# Minibinder mutations against bacterial acyl carrier protein

The target is a bacterial acyl carrier protein.

Target sequence: MNDQMSLSNEIQTKVNDLFIKGFEIPSEKLTPTASLYEDLGLDSLDAVDMLVHLEETFKIKVDGERLMEVRTLQNVYDLVAEVARNAGSETVAQHAPALTANV

Starting binder sequence: HPPIPELVEDERIRNILEKIMIYMEKLGVKIYNFIIRGKNEIAIRGKISKEEVEKVKEEFKDYAEIKRSKYGNILIIFKEQ

In silico complex, binder last:
Amino acid sequence: MNDQMSLSNEIQTKVNDLFIKGFEIPSEKLTPTASLYEDLGLDSLDAVDMLVHLEETFKIKVDGERLMEVRTLQNVYDLVAEVARNAGSETVAQHAPALTANV
Amino acid sequence: HPPIPELVEDERIRNILEKIMIYMEKLGVKIYNFIIRGKNEIAIRGKISKEEVEKVKEEFKDYAEIKRSKYGNILIIFKEQ
Repeated sequence: MNDQMSLSNEIQTKVNDLFIKGFEIPSEKLTPTASLYEDLGLDSLDAVDMLVHLEETFKIKVDGERLMEVRTLQNVYDLVAEVARNAGSETVAQHAPALTANV
Repeated sequence: HPPIPELVEDERIRNILEKIMIYMEKLGVKIYNFIIRGKNEIAIRGKISKEEVEKVKEEFKDYAEIKRSKYGNILIIFKEQ
């Protein structure tokens, strides 16, 4: 009974689909540690297309300089999650400053 | 067109890129932003057609190699002087 669905799983699914359909990469090569350039075979032009697809799929805007920091598939997942969170965030009042236990 | 990023420090490259951008805008190509790929490689997020990119390639053949992705984005590789 440990099925967990999360926003990060949705992001990973959509990103993987982009690589499978858009860049014809076999799904078995899509591991989080795979290098986009060395393992998945993307070139600089593919990276541009990837960024455009991510922005359209997730309705985000990514600074082109951020793409220079992205080397692995996991980095892509993390970039999308970070940018989507920041774009949709609203400021909330700070609560307890002390450390709290996760539940 | 969007402003050329300050990370593009080479004045020759900035000048050529500006001319390419103006030419693409005259063709009606939509240009959204820049992606710096290296010292002499700059990608452009845009919507260029196969016909339009051939015009850009011919116009700037002495200055740069220009490639179109299947989605209409552009990679510019600047030639050395």

All structures and effects on binding here are computed predictions, not measurements.

## Candidate 1: R37->M

R37, on the binder's first strand, hydrogen bonds to target S44. Replacing it with methionine is predicted to be advantageous, and this candidate succeeds the starting design as the running best.

M37 rests against target V48. The S44 bond is gone, as is one from binder K70 to the backbone of target G22. A flexible, nonpolar side chain probably suits the surface around V48 well enough to outweigh both losses.

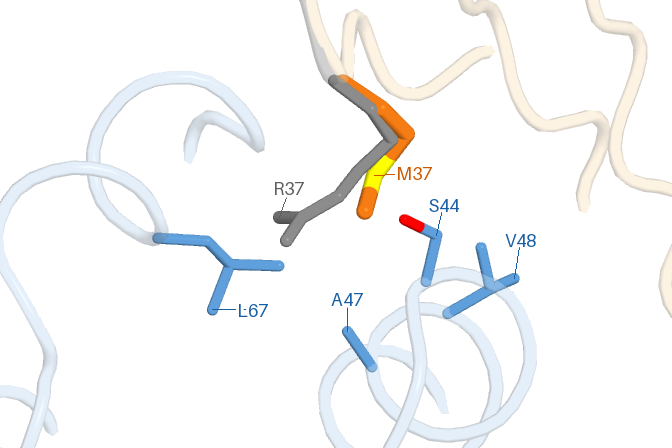
R37->M near target S44, A47, V48 and L67, with the old binder overlaid on the new pose, the old side chain gray, the new one orange and target residues blue. Here and below, any dashes link polar atoms that lie close in one sampled model; the text counts only contacts that most of the models share.

## Candidate 2: K39->P

Binder K39 lies in a loop and has no lasting contact with the target. Proline is predicted to be tolerated, leaving the running best unchanged.

P39 also stays clear of the target. Binder S69 loses its packing against target L45, apparently at little cost.

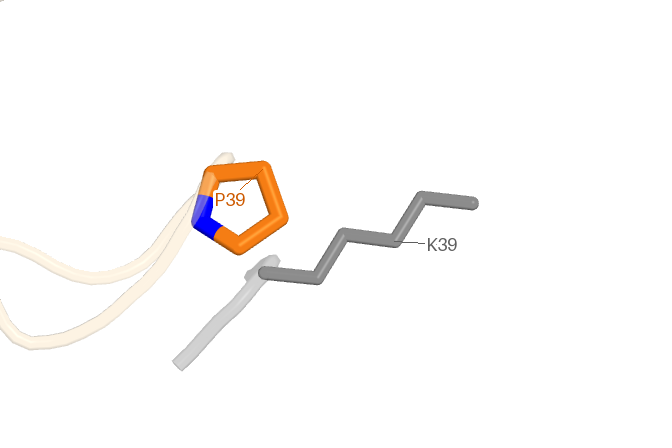
K39->P, with no target residue near enough to show.

## Candidate 3: E52->Q

This mutation removes a negative charge from the binder's second helix, where E52 does not engage the target. The prediction is neutral, and the mutation is not kept.

Q52 finds no partner on the target either, which likely explains why the charge matters little.

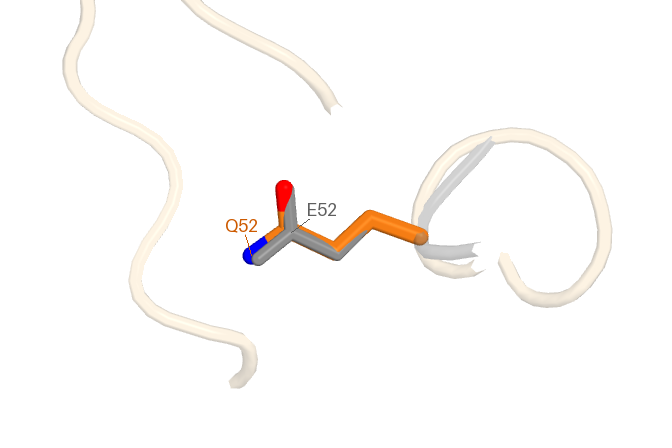
E52->Q, with the old binder overlaid on the new pose and no target residue in range.

## Candidate 4: L75->R

L75, on the binder's fourth strand, sits against target S44 and L45. Arginine here is predicted to be strongly damaging, so the running best keeps leucine.

The modelled binder no longer has a reliable placement on the target. A plausible reason is that leucine covers a largely nonpolar spot, where arginine would have to bury its charge and fit a longer side chain.

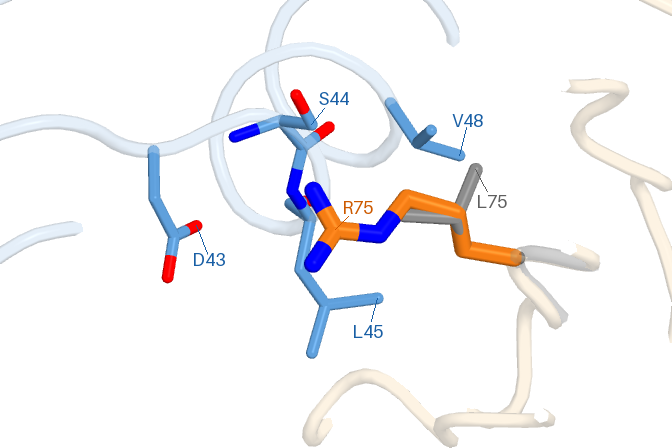
L75->R overlaid on the earlier design's pose, beside target D43, S44, L45 and V48.

## Candidate 5: N73->Y

Also on the fourth strand, binder N73 hydrogen bonds to target D49 and touches target V52. The change to tyrosine comes out as highly damaging in the prediction and is dropped.

The resulting complex is too uncertain to assign contacts to Y73. The large ring probably cannot reproduce the short amide's bond to D49, and it may crowd the target helix.

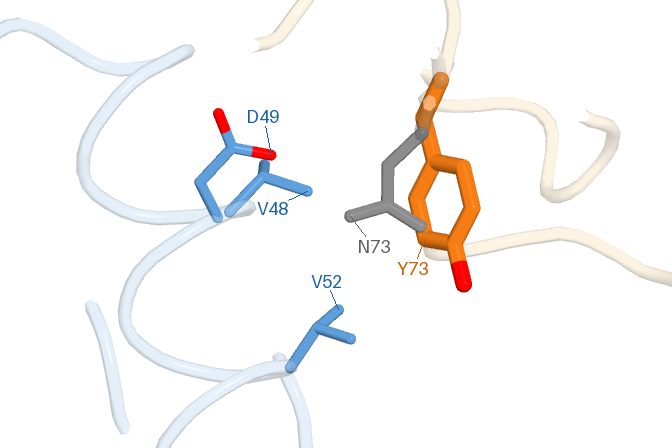
N73->Y beside target V48, D49 and V52.

## Candidate 6: N33->D

N33, on the binder's first strand, only grazes target E55 and K61. Aspartate is expected to be tolerated, and the running best stays as it is.

D33 holds no consistent contact. The position seems too peripheral for the added charge to matter much to either the acidic or the basic target residue.

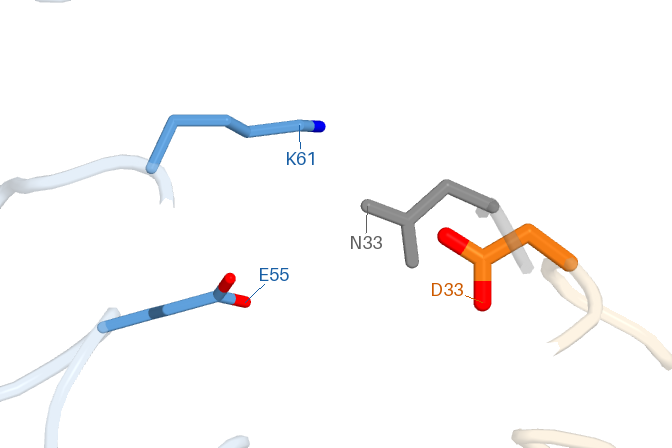
N33->D with target E55 and K61.

## Candidate 7: R45->V

Binder R45, on the second strand, lies against target V52 and E56 and forms salt bridges with target E55 and E56. Valine is predicted to be advantageous and joins M37 in the running best.

V45 keeps only the V52 contact, while binder M37 gains packing against target M68. Exposed salt bridges often contribute little because water competes for the charges. A compact residue that favors strands may therefore cover V52 at lower cost than a long, mobile arginine.

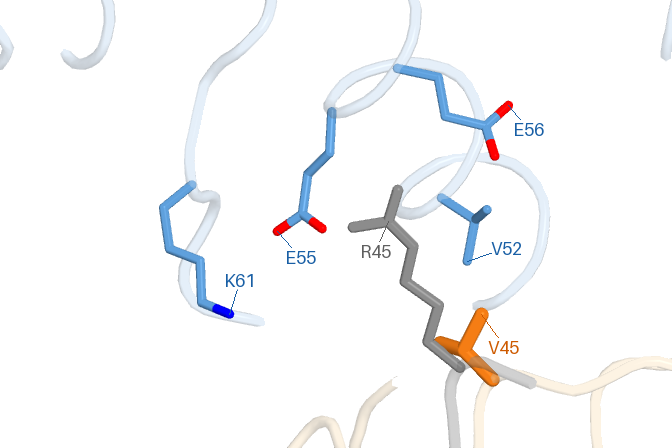
R45->V with target V52, E55, E56 and K61.

## Candidate 8: G38->K + K67->R

G38, on the binder's first strand, brushes target E65, and K67, on its third strand, leans on target L45. Together the mutations are computed to be advantageous, and both are carried forward.

R67 keeps the L45 contact and adds a salt bridge to target D43, whereas K38 only skims target S44, E65 and M68. Binder K70 regains its hydrogen bond to the backbone of target G22. The salt bridge is a plausible source of the gain, but neither mutation is tested alone, so the credit cannot be divided.

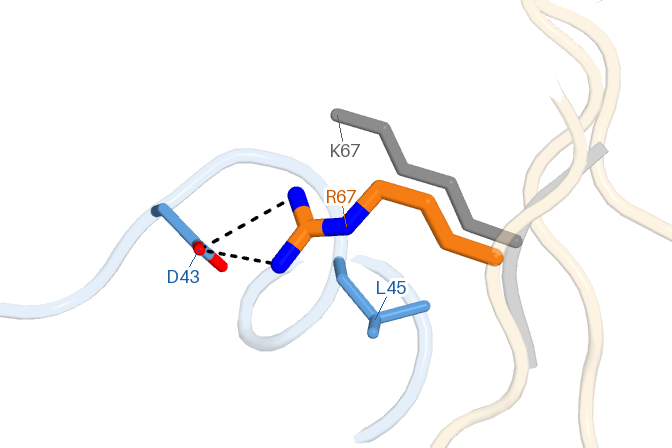
K67->R with target D43 and L45.

## Candidate 9: I31->V

I31 is a binder loop residue with no sustained target contact. Shortening it to valine is predicted to be damaging, and isoleucine stays.

V31 makes no steady contact either, so the interface does not explain the result. The missing methyl group might matter for the binder's own packing.

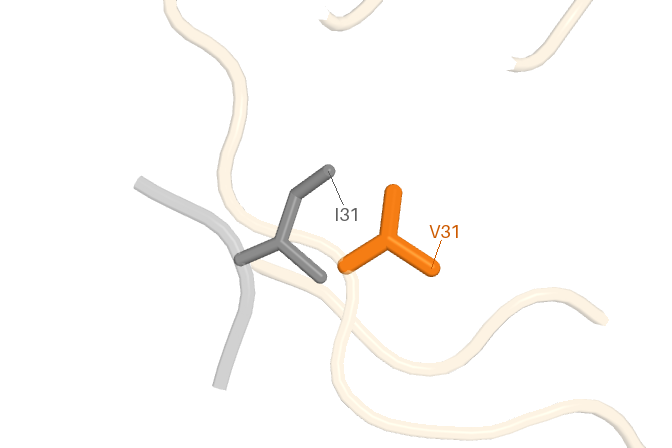
I31->V, with no target residue close enough to draw.

## Candidate 10: M37->Y

In the running best, binder M37 nestles among target A47, V48 and M68. The prediction for tyrosine is strongly damaging, and methionine is retained.

Y37 contacts target S44, V48 and M68 and hydrogen bonds to the S44 backbone, but the binder shifts. Its I35 and N73 now touch target V48, while its I36 loses both packing and a backbone-to-backbone hydrogen bond with target E65. With arginine also less favored, this site seems to want a nonpolar chain that can bend to fit, which a rigid ring cannot do.

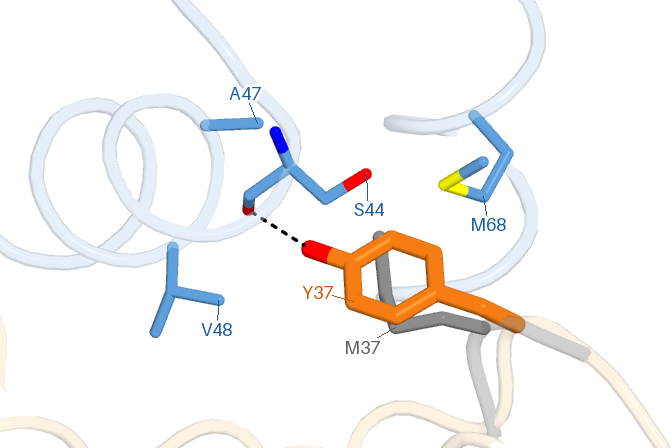
M37->Y near target S44, A47, V48 and M68, with the old binder overlaid on the new pose.

## Candidate 11: S69->R

S69, on the binder's third strand, touches target L45 and hydrogen bonds to target D49. Arginine is predicted to be severely damaging and is not adopted.

No dependable binding arrangement emerges for this candidate. Although the nearby target surface is acidic, there is probably room here only for a small hydrogen-bonding residue, and a complementary charge would not make up for the crowding.

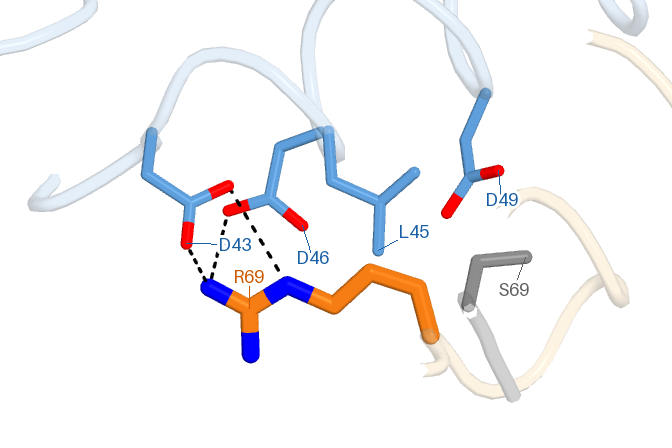
S69->R with target D43, L45, D46 and D49.

## Candidate 12: I36->A + R68->G

Binder I36, on the first strand, packs against target E65, and their backbones share a hydrogen bond. Binder R68, on the third strand, has only marginal contact with target L45. The pair is modelled as strongly damaging, so neither enters the running best.

A36 merely grazes target G64 and E65, and G68 remains at the fringe of L45. The binder moves, bringing its I35 onto target G64 and its M37 onto target L67 and off A47 and M68. Binder K70 loses its bond to target G22. Lost packing at position 36 and a strand loosened by glycine could each contribute, but their effects cannot be separated.

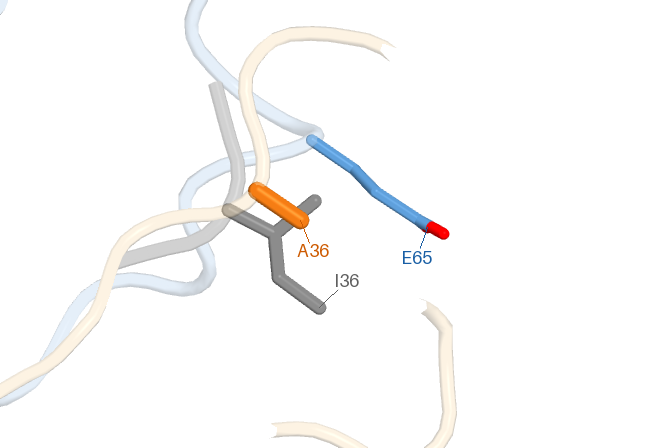
I36->A beside target E65.

## Candidate 13: Y71->F

From a binder loop, Y71 hydrogen bonds to the backbone of target G22 and lies against target D49 and H53. Removing its hydroxyl is predicted to be damaging, and tyrosine remains.

F71 contacts target L18, G22 and D49, and both it and binder K70 form backbone hydrogen bonds to D49. These apparently do not replace the G22 bond and H53 packing, suggesting that the hydroxyl holds the ring in a favorable position.

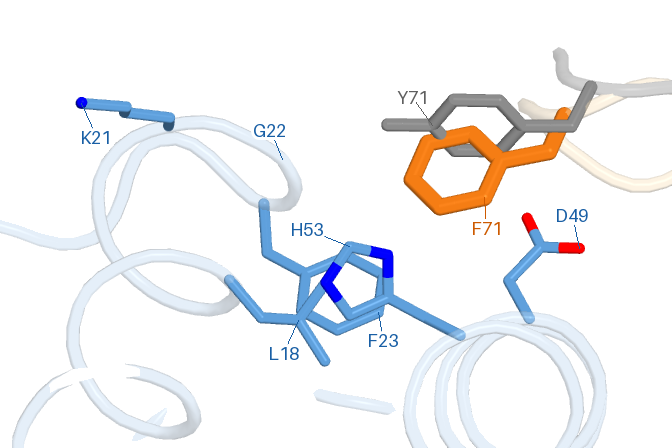
Y71->F among target L18, K21, G22, F23, D49 and H53.

## Candidate 14: L7->D

L7 sits in a loop near the binder's N terminus, without any stable target contact. Aspartate is predicted to be advantageous, making this candidate the running best.

D7 does not engage the target either, so contacts offer no explanation. An indirect effect on the binder's own fold is possible.

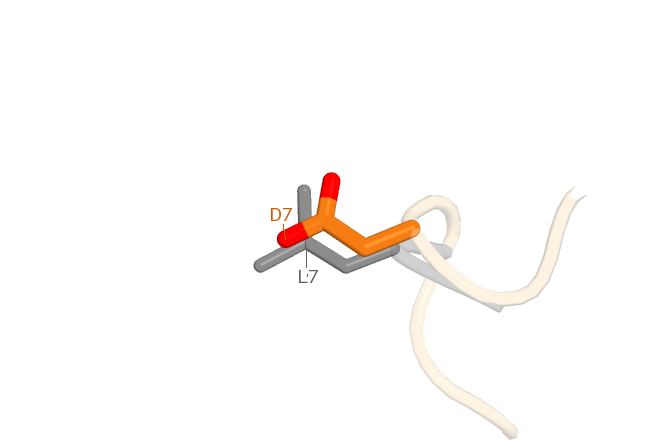
L7->D, with no target residue within drawing range.

## Candidate 15: K39->P

Binder loop residue K39 now follows K38 rather than glycine, and it lightly touches target E65. In this setting proline is predicted to be damaging, and the running best keeps lysine.

P39 has no persistent target contact. The same mutation is tolerated in candidate 2, so the surrounding sequence seems to matter. The faint E65 contact may have some value, or proline may be harder to accommodate without a flexible glycine before it.

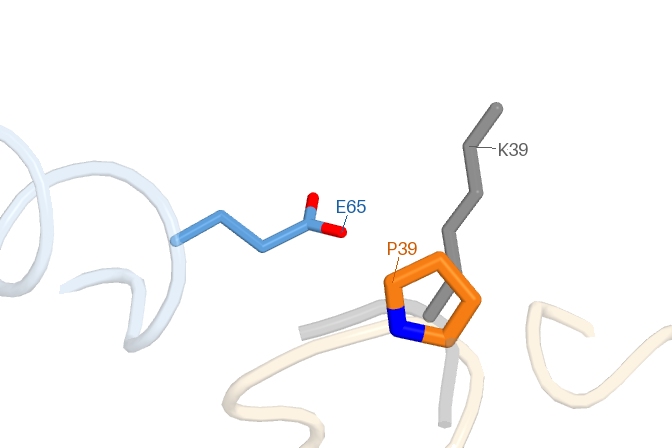
K39->P near target E65.

## Candidate 16: N15->K

N15, on the binder's first helix, makes no regular contact with the target. A lysine there is computed to be damaging and is left out.

K15 gains no partner, while binder M37 loses contact with target G64 and binder K70 loses a salt bridge to target E24. These losses may contribute, though how position 15 would cause them is unclear.

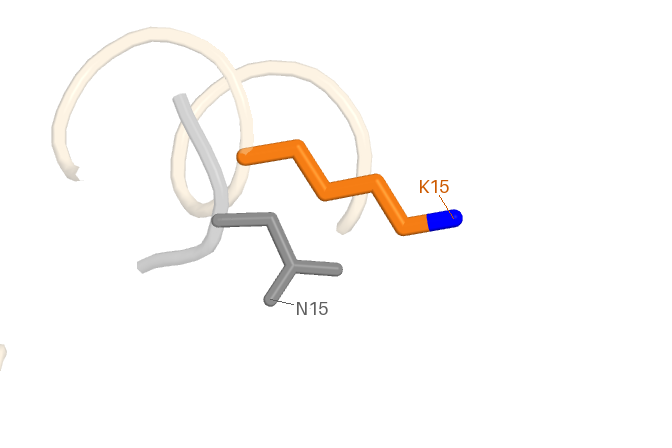
N15->K, with no target residue close enough to appear.

## The resulting design

The overall best is candidate 14, which carries L7->D + R37->M + G38->K + R45->V + K67->R. Together these are predicted to be strongly advantageous over the starting design, and the interface is modelled with confidence.

Final binder sequence: HPPIPEDVEDERIRNILEKIMIYMEKLGVKIYNFIIMKKNEIAIVGKISKEEVEKVKEEFKDYAEIRRSKYGNILIIFKEQ

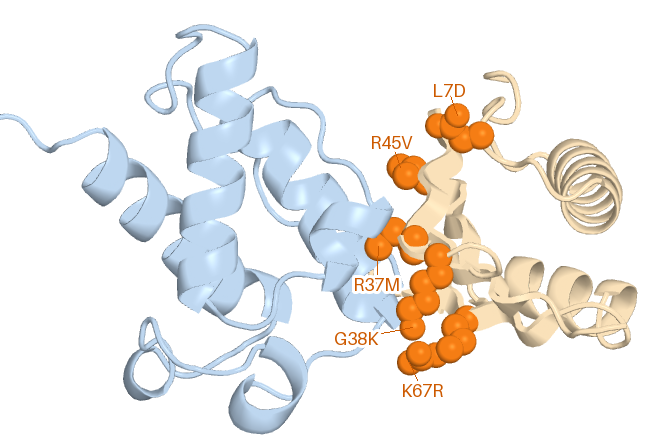
The whole final complex, with the target pale blue, the binder pale orange and side chains that differ from the start as orange spheres.

## What this target wants from a binder

The predictions favor nonpolar strand residues over the target's helical patch of L45, A47, V48, L51 and V52. Binder I35 covers L51, A43 and L75 meet V48, L75 also covers L45, and V45 sits on V52. A flexible methionine at binder position 37 spans target A47, V48, G64 and M68, while binder I36 holds target E65 through packing and a backbone hydrogen bond.

Around that patch, they favor closely fitted polar groups. Small binder residues S69 and N73 hydrogen bond to target D49, and binder K70 and Y71 reach the backbone of target G22, with tyrosine preferred to phenylalanine. Binder R67 and K70 pair with target D43 and E24, respectively, although R67 is only assessed alongside K38.

The predictions argue against arginine at binder positions 69 and 75, tyrosine at 37 and 73, and trimming 36 and 68 together. They also suggest that a salt bridge is not always worth keeping, as at binder position 45. Positions with little or no target contact still need checking in each new sequence: here the computed preferences are for binder D7, N15, I31 and K39.